# An antibody Fv against the strands and helix of a TonB family protein

## The surface and the starting design

The target surface combines two strands, one running from L29 to R35 and the other around F66 and A67, with a helix that offers P40, D43, R44, L47 and R51. It belongs to a TonB family protein from Acidiphilium sp. PM; the sequence may be one domain of it. The structures and the verdicts on binding below were all computed, not measured.

Target sequence: MHVTQTMRMLGVNGTAFIEFTLAPNGKLLSAQVYRSSGNPLIDRAALDAVRHHRFPPFPGTEDKTFAVPIEIRVGE

The binder is an antibody Fv with a heavy chain (HC) and a light chain (LC), each numbered sequentially along the chain as shown.

Starting design: VH: QVQLVESGGGLVKPGGSLRLSCVSSGFDFDLYWMSWVRQAPGGGLEWVANINYDGSNIYYVDSVKGRFTSSRDNTKNSLFLQLNSLRAEDTGIYYCTRVGGEYSNWGQGTLVTVSS VL: DVVLTQSPLSLPVILGQPASISCRSSQSLQGPFGFPTLNWFQQRPGQSPRRLIYKISDRDSGVPERFSGSGSGTDFTLEISRVEAEDVGIYYCMQNVGLRWTFGQGTKVEIK

The predicted pose of the binder on its target:
């Protein structure tokens, strides 16, 4: 499974890296900020984006851990 | 800056209970999973528990499963470890930790002594 | 679960000389997405642990350049290029792949 920036919101106001672990059926087992954007509002939004994302299942029986950049734009 | 302060350790007889607390400051507590790590006297480090950012998933080392329960109150920036049915081998310093990507934060630890 | 085995468990060193600590994992620690999870910690006498290295080879902030980590798969090494008196203590490797962590047994570094 490729980890991409599919959860990107509009624009660029900050980027947080989110670490998360998925079960093979795509269930989110754990998440946290891996690298802060420097702004807790951006960090929280990035974490929420991962939390609400629907992950596809993947082959095998082992849980997998990812770290991905999430770009967040703060509304005007 | 980041601080983690453990409390609640003490002397207890086998079969007894203690509740450890950890109060955090200097970071956004509800964005991170938190961990407990212990160290027996003269011994090495042993991971005890991990708890997800919102408390929804909690993982324990097998030797404490069913006896220890971790929890968190994100409104108070606080992490907890309930120690039940304590045994002599649970004796040690218990550390509250935030260890992950580009951060590693440890408290000073709180001593738990289980002795008759 | 992953077992980490450190060698040696006791390491007498000479000031100014290099030192090396090995950590062997019972399972490969490189994740399928390139997220390495092997860490090295230092615990000086009477202190809480301090992380030196994460992601196998990245130094934490404020860690001197004399510390370096290397390895892949199941075999990992912490090196101190020139031992200083302040390096006395116990060193642990640690893995945090997935949801459960494992520490090595520790290596006690002492000045001869």
């Amino acid at each position: 499974m490729h980890v991409t920036q599919t959860m990107r919101m509009l624009g660029v106001n900050g980027t947080a890296f989110i670490e998360f672990t998925l079960a093979p059926n795509g269930k989110l087992l754990s998440a946290q900020v891996y690298r802060s954007s420097g702004n807790p509002l951006i960090d929280r939004a990035a974490l929420d984006a991962v939390r609400h994302h629907r992950f596809p299942p993947f082959p095998g029986t082992e849980d997998k851990t990812f770290a991905v950049p999430i770009e967040i734009r703060v509304g005007e | 800056q980041v601080q983690l302060v453990e409390s609640g350790g003490g002397l207890v007889k086998p079969g007894g209970s203690l509740r450890l607390s950890c109060v955090s400051s200097g970071f956004d507590f509800d964005l991170y999973w938190m961990s407990w790590v212990r160290q027996a006297p003269g011994g090495g480090l042993e991971w005890v528990a991990n708890i997800n950012y919102d408390g929804s998933n909690i993982y324990y080392v097998d030797s404490v499963k069913g006896r220890f329960t971790s929890s968190r109150d994100n409104t108070k920036n606080s992490l907890f470890l309930q120690l039940n049915s304590l045994r002599a081998e649970d004796t040690g310093i218990y550390y509250c930790t935030r260890v992950g990507g580009e951060y590693s934060n440890w408290g000073q630890g709180t001593l738990v002594t289980v002795s008759s | 679960d992953v077992v980490l085995t450190q060698s040696p468990l006791s390491l007498p060193v000479i000031l100014g000389q290099p030192a090396s600590i090995s950590c062997r994992s019972s399972q490969s620690l490189q994740g399928p997405f390139g997220f390495p999870t092997l860490n090295w910690f230092q615990q000086r006498p009477g202190q809480s642990p301090r992380r030196l290295i994460y992601k196998i080879s990245d130094r934490d902030s404020g860690v001197p350049e004399r510390f370096s980590g290397s390895g892949s798969g199941t075999d990992f090494t912490l090196e101190i290029s020139r031992v200083e008196a302040e390096d006395v203590g116990i060193y642990y490797c640690m893995q945090n792949v997935g949801l459960r962590w494992t520490f090595g047994q520790g290596t006690k570094v002492e000045i001869k």

In the starting model, HC covered most of the first strand and the helix. HC W33 and Y103 bonded to the target's Q32, while HC D30 and E102 formed salt bridges with the target's R44 and R35. LC F33, F35 and L99 supplied greasy contacts nearer the second strand.

## CDR-L1, CDR-L3 and CDR-H1 along the strands

The first variant carried LC P32->L, in CDR-L1. Its predicted binding was essentially unchanged, and the starting design was kept. Neither the proline nor the leucine made a steady contact with the target, which fits a side chain that contributes little here.

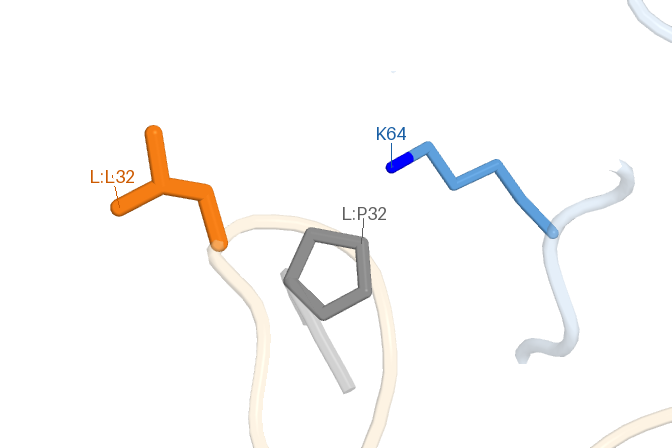
LC P32->L, with the old side chain gray, the new one orange and the target's K64 blue. Throughout, dashed lines are the polar contacts of just the one model drawn; some don't hold up in repeat predictions, and the text doesn't count them.

Next came LC G98->Q, in CDR-L3. This variant is expected to be a much weaker binder, so it was set aside. G98 had only grazed the target's T65, and the model could not place the variant reliably. The old contacts do not explain so large a loss; perhaps the long side chain did not fit in this setting.

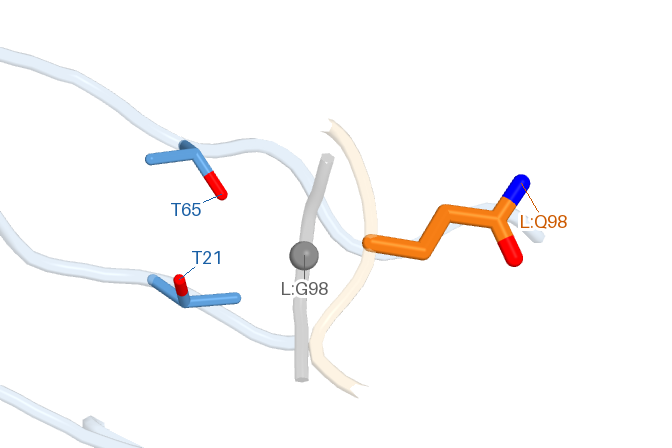
LC G98->Q laid onto the earlier design's pose, near the target's T21 and T65.

In CDR-H1, HC Y32->Q was tried alone. The replacement is predicted to be severely damaging, and the starting design remained the reference. Y32 had rested against the target's V33, whereas the variant had no dependable pose. Glutamine lacks the aromatic ring, which probably cost useful contact with that valine.

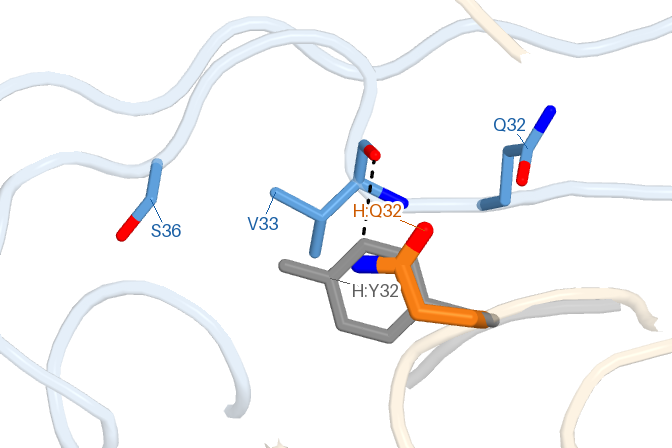
HC Y32->Q near the target's Q32, V33 and S36.

The following variant held LC G31->N, in CDR-L1. The modelled interaction got stronger, and this became the best design so far. G31 had no steady target contact; the N31 side chain hydrogen-bonded to the backbone of the target's T65. LC F33 also gained a backbone-to-backbone bond with A67, while HC L31 lost its contact with L47. The likeliest reason is that asparagine brought a polar group that glycine lacks.

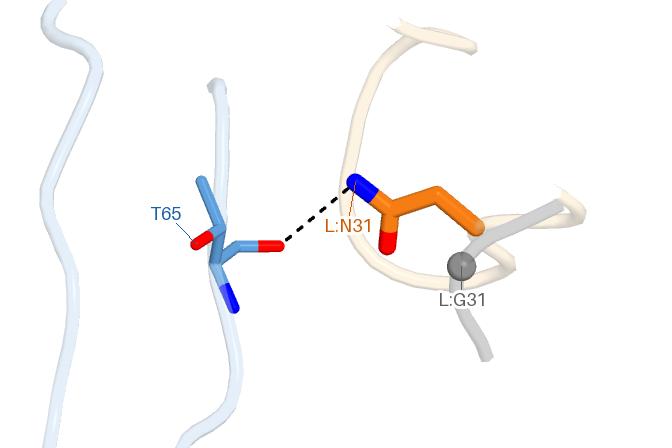
LC G31->N beside the target's T65.

## The helix edge and the second strand

Four replacements were then combined: HC D54->F in CDR-H2, LC F33->L and G34->N in CDR-L1, and LC Y54->M in the framework. Together they are predicted to be very harmful, and the N31 design was retained. F33 had lain against the target's K64 and F66 and bonded to A67 through its backbone. The other three had made only slight contacts, D54 with R51 among them. The variant's binding arrangement was too uncertain to read, so the loss cannot be assigned to one change.

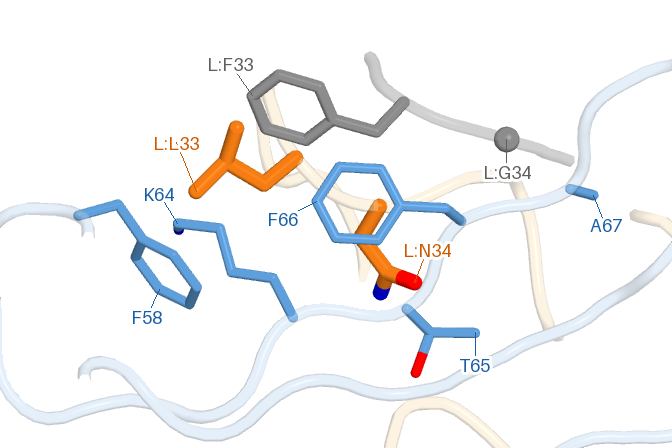
LC F33->L and G34->N laid onto the earlier design's pose, with the target's F58, K64, T65, F66 and A67.

Another variant joined HC Y53->T in CDR-H2, HC E102->G in CDR-H3, LC F33->N and LC G98->Q. Predicted binding was sharply reduced, leaving the reference as it was. Y53 had contacted the target's A31 and L47 and hydrogen-bonded to R51, and E102 had paired with R35. Glycine carries no charge to keep that pairing, a plausible part of the loss, but the model gave no trustworthy replacement contacts and the four effects cannot be separated.

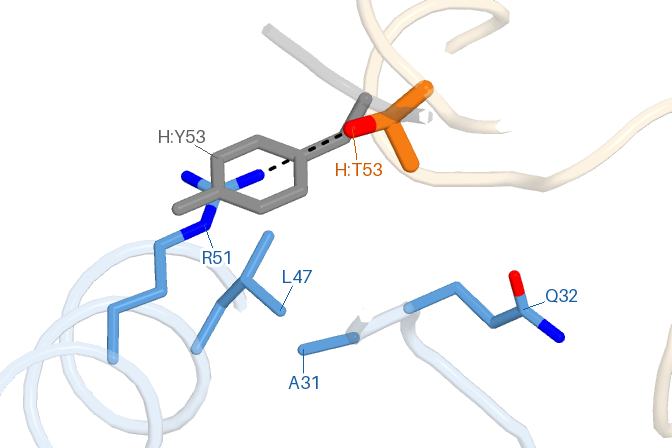
HC Y53->T near the target's A31, Q32, L47 and R51.

HC W33->A, HC Y53->D, LC N31->G and LC L99->P were tested together. This variant is expected to be a weaker binder, and it was not carried forward. A33 kept contact with the target's Q32 but not S30. D53 formed a salt bridge with R51 yet lost A31 and L47; G31 gave up the bond to T65, and P99 kept T21 but not L29. HC N52 and LC F33 also lost backbone bonds, to A31 and A67. The new charge pair evidently did not make up for the combined losses, perhaps because so much nonpolar contact went with them.

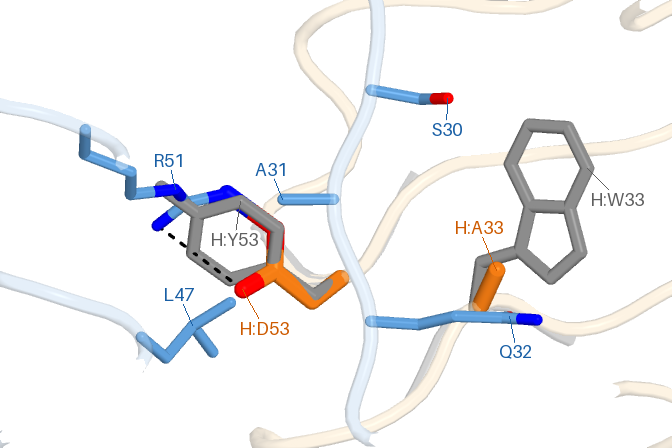
HC Y53->D and W33->A near the target's S30, A31, Q32, L47 and R51.

A further combination brought HC Y53->E, LC P32->I, LC F35->L and LC L99->P. Its modelled interaction got weaker, and the N31 design stayed in place. E53 gained a salt bridge with the target's R51 and a bond to the backbone of A31, but lost L47. I32 newly touched K64 and F66, while L35 dropped F17 and P99 dropped L29. HC N52 and LC F33 again lost their bonds to A31 and A67. As before, an acid facing R51 did not offset the rest, though no single replacement can be blamed.

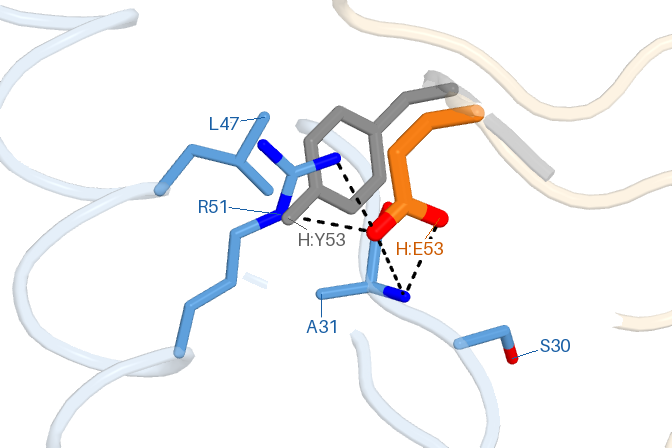
HC Y53->E near the target's S30, A31, L47 and R51.

## CDR-H1 and the CDR-H3 tip

HC L31->M, D54->W, G101->F and Y103->V entered as one set. They are predicted to be strongly damaging as a group, so the reference did not move. L31 had contacted the target's V33 and R44, with a backbone bond to V33, and Y103 had bonded to Q32 and to the backbone of V33. No reliable new contacts could be read. Valine's side chain cannot form hydrogen bonds, which may account for some of the drop.

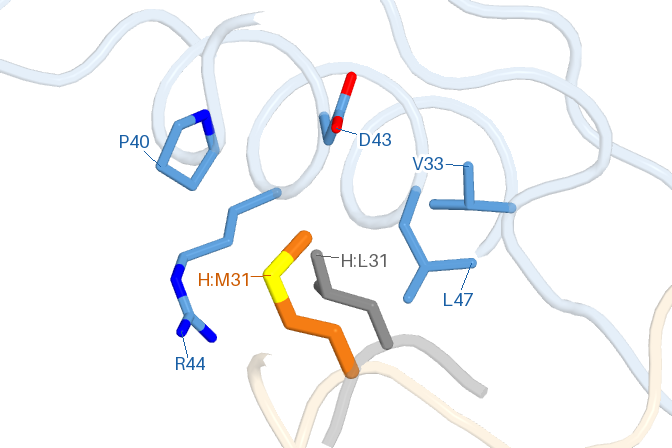
HC L31->M laid onto the earlier design's pose, with the target's V33, P40, D43, R44 and L47.

HC Y32->M, HC Y103->P, LC F33->N and LC L99->A were then introduced together. The result is expected to be a far weaker binder, and it was dropped. The old side chains had met the target's V33 (Y32), Q32, V33 and Y34 (Y103), K64 and F66 (F33), and T21 and L29 (L99). Two tyrosines and a phenylalanine disappeared at once, so lost aromatic contact is a reasonable suspect, but the pose was unresolved.

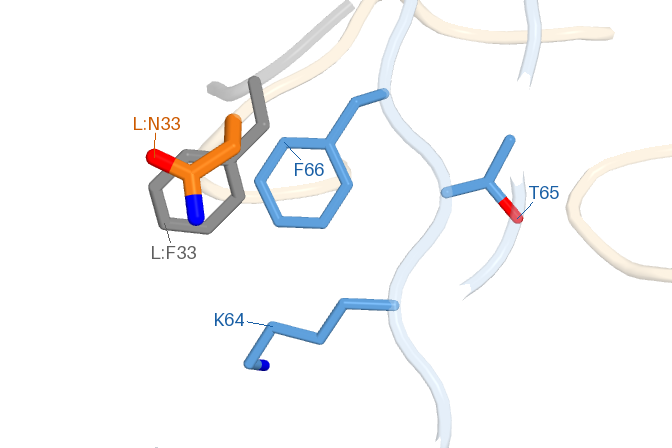
LC F33->N laid onto the earlier design's pose, with the target's K64, T65 and F66.

## The T65 edge and CDR-H3

The next set paired HC G101->F with LC T37->F, V97->S and G98->Q. Predicted binding improved by a wide margin, making this the best design so far. F101 lay against the target's Y34 and its backbone bonded to E19; F37 reached T65; S97 bonded to T65 through its backbone; and Q98 settled against E62 and D63. HC W33 also reached E19, and HC L31 touched D43 and L47. Some contacts went the other way, including HC Y53's bond to R51. The broader contact probably helped, but the four replacements were never separated. Q98 had been harmful alone in the starting design, so its effect appears to depend on its surroundings.

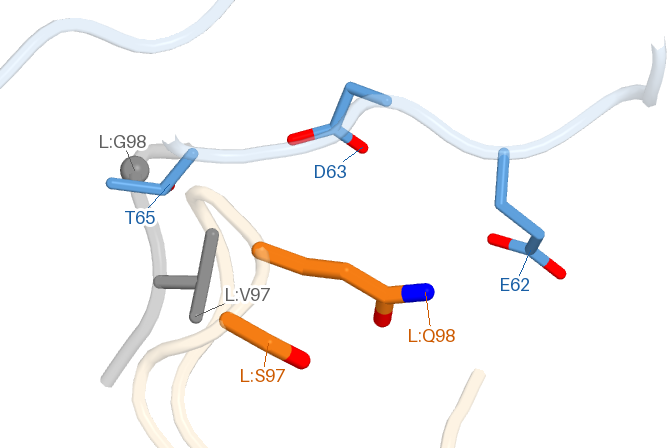
LC G98->Q and V97->S, with the old binder laid onto the new pose, near the target's E62, D63 and T65.

HC Y103->T was then made alone. It is predicted to be highly damaging, and the F101-bearing design was kept. Y103 had bonded to the target's Q32 and to the backbone of V33 while covering Q32 and Y34; T103 only brushed Y34. Threonine is polar but much smaller and not aromatic, which likely explains why it did not stand in for tyrosine.

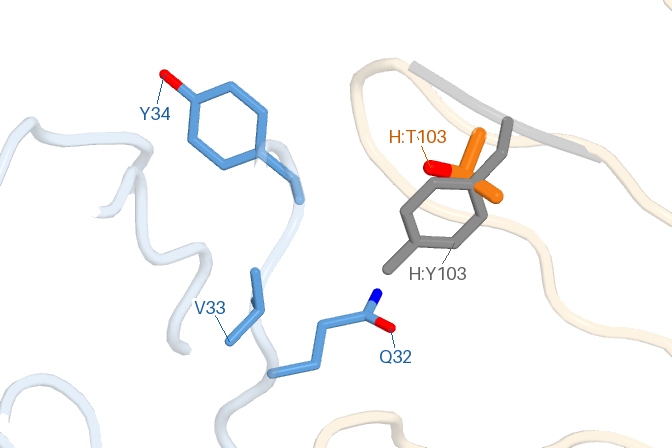
HC Y103->T near the target's Q32, V33 and Y34.

HC W33->A, HC V99->I, LC Q98->I and LC L99->N were combined next. The group is predicted to be very harmful and was rejected. A33 kept its backbone bond to the target's Q32 but lost the indole's contacts with E19, S30, A31 and Q32. I99 preserved the backbone bond to Q32. On LC, I98 and N99 were left with little beyond a light touch on D63. Shrinking tryptophan to alanine removes a large surface, a probable contributor among several.

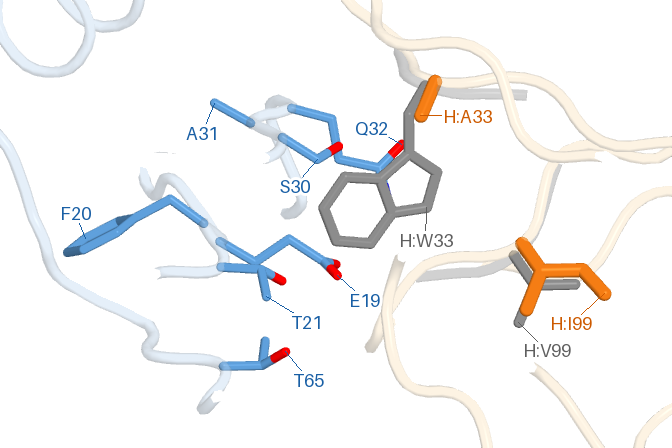
HC W33->A and V99->I near the target's E19, F20, T21, S30, A31, Q32 and T65.

Another variant contained HC D30->Q, HC F101->Y, LC S97->E and LC L99->R. Its predicted binding was greatly reduced, so the reference held. D30 had formed a salt bridge with the target's R44, and L99 had covered T21 and L29. Glutamine is neutral and cannot keep that salt bridge, one likely cost. The model did not show where the new side chains would sit, so F101->Y cannot be judged separately.

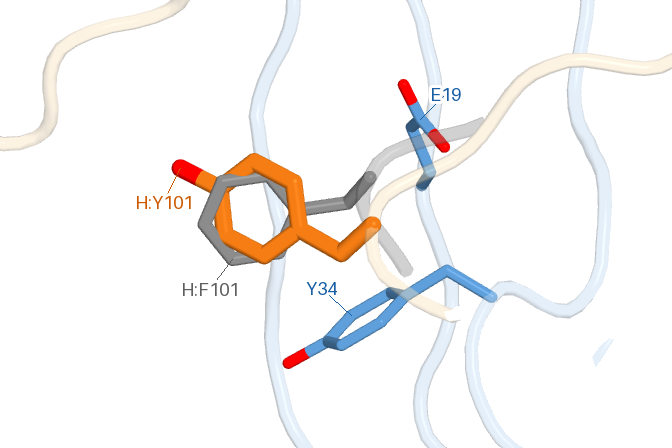
HC F101->Y laid onto the earlier design's pose, with the target's E19 and Y34.

## The helix, CDR-H1 and the aromatic light-chain patch

HC L31->I, D54->P, Y59->T and E102->L were made together. This variant is expected to bind much more weakly, and it was discarded. D54 and E102 had formed salt bridges with the target's R51 and R35, L31 had covered V33, D43, R44 and L47, and Y59 had touched L29. Neither proline nor leucine can carry the negative charge, which probably hurt, though no confident new pose was available to test this.

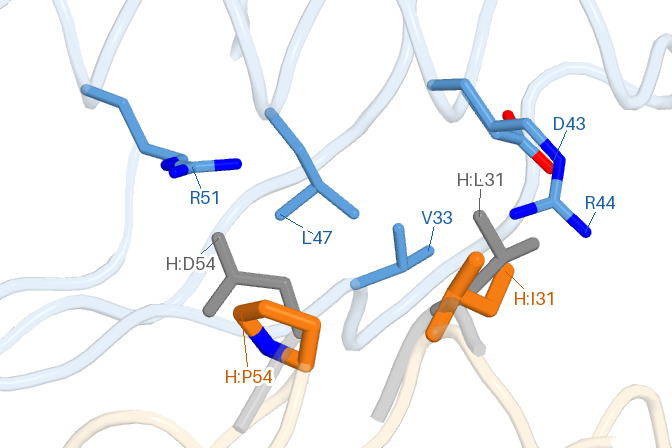
HC L31->I and D54->P near the target's V33, D43, R44, L47 and R51.

HC L31->I returned with HC G100->I, HC Y103->I and LC Q27->N. The modelled interaction became far weaker, and nothing was carried forward. G100 and Q27 had made only marginal contacts, whereas Y103 had bonded to the target's Q32 and V33. Isoleucine's side chain cannot make those hydrogen bonds, a likely factor, although the variant's own contacts remained unclear.

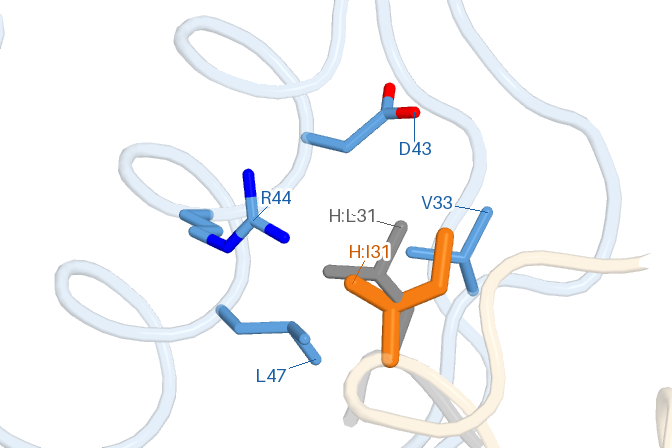
HC L31->I laid onto the earlier design's pose, with the target's V33, D43, R44 and L47.

HC N57->D, LC F33->L, LC F35->Y and LC L99->F were also tried as a set. They are predicted to be severely harmful together, so the reference again stood. N57 had bonded to the backbone of the target's L29, F33 had touched F66, F35 had touched A67, and L99 had covered T21 and L29. These are modest changes in chemistry, and with no settled pose the contacts do not explain the size of the loss.

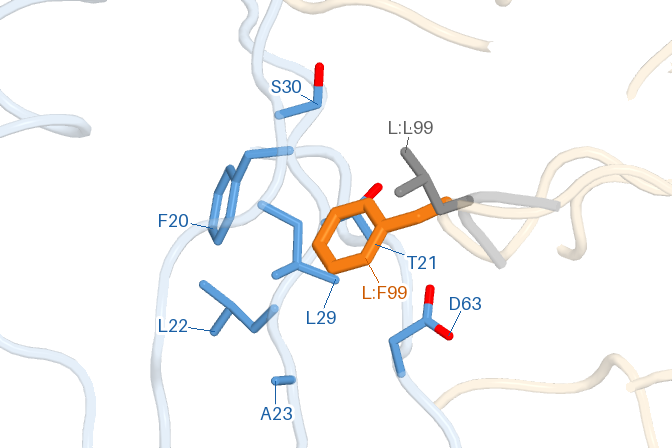
LC L99->F laid onto the earlier design's pose, with the target's F20, T21, L22, A23, L29, S30 and D63.

## The whole complex

The overall best is the design that combines LC N31 with HC F101 and LC F37, S97 and Q98. It is predicted to bind much more strongly than the starting design.

Final design: VH: QVQLVESGGGLVKPGGSLRLSCVSSGFDFDLYWMSWVRQAPGGGLEWVANINYDGSNIYYVDSVKGRFTSSRDNTKNSLFLQLNSLRAEDTGIYYCTRVGFEYSNWGQGTLVTVSS VL: DVVLTQSPLSLPVILGQPASISCRSSQSLQNPFGFPFLNWFQQRPGQSPRRLIYKISDRDSGVPERFSGSGSGTDFTLEISRVEAEDVGIYYCMQNSQLRWTFGQGTKVEIK

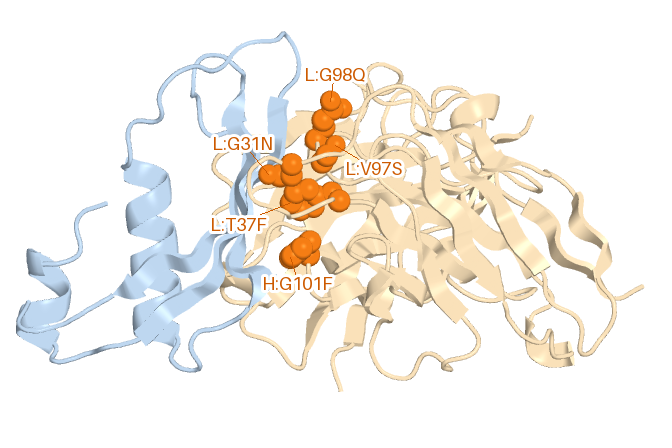
The whole final complex, target pale blue and binder pale orange, with side chains that differ from the start as orange spheres.

## What this target wants from a binder

The predictions favor an aromatic HC core on the strand from S30 to Y34. The clearest evidence is for tyrosine at HC 32 and HC 103, since Y32->Q and Y103->T were each very damaging alone. HC W33 and L31 also sit centrally, but were replaced only in groups.

Around that core, the target's R35, R44 and R51 suit acidic partners at HC E102, D30 and D54. Support for keeping these acids is indirect, because each was lost only alongside other changes. Moving an acid to HC 53 gave a salt bridge with R51, but neither variant that did so improved.

On LC, the predictions favor asparagine at 31, where its side chain can bond to the backbone of T65. They also lean toward leucine at 99, against T21 and L29, and phenylalanine at 33, though neither was tested alone. The F101, F37, S97 and Q98 set is best treated as a unit, since Q98 alone was harmful in the starting design. LC 32 appears to tolerate leucine.

The main things to avoid are small or nonaromatic side chains at HC 32 and 103, and probably the loss of negative charge opposite the arginines.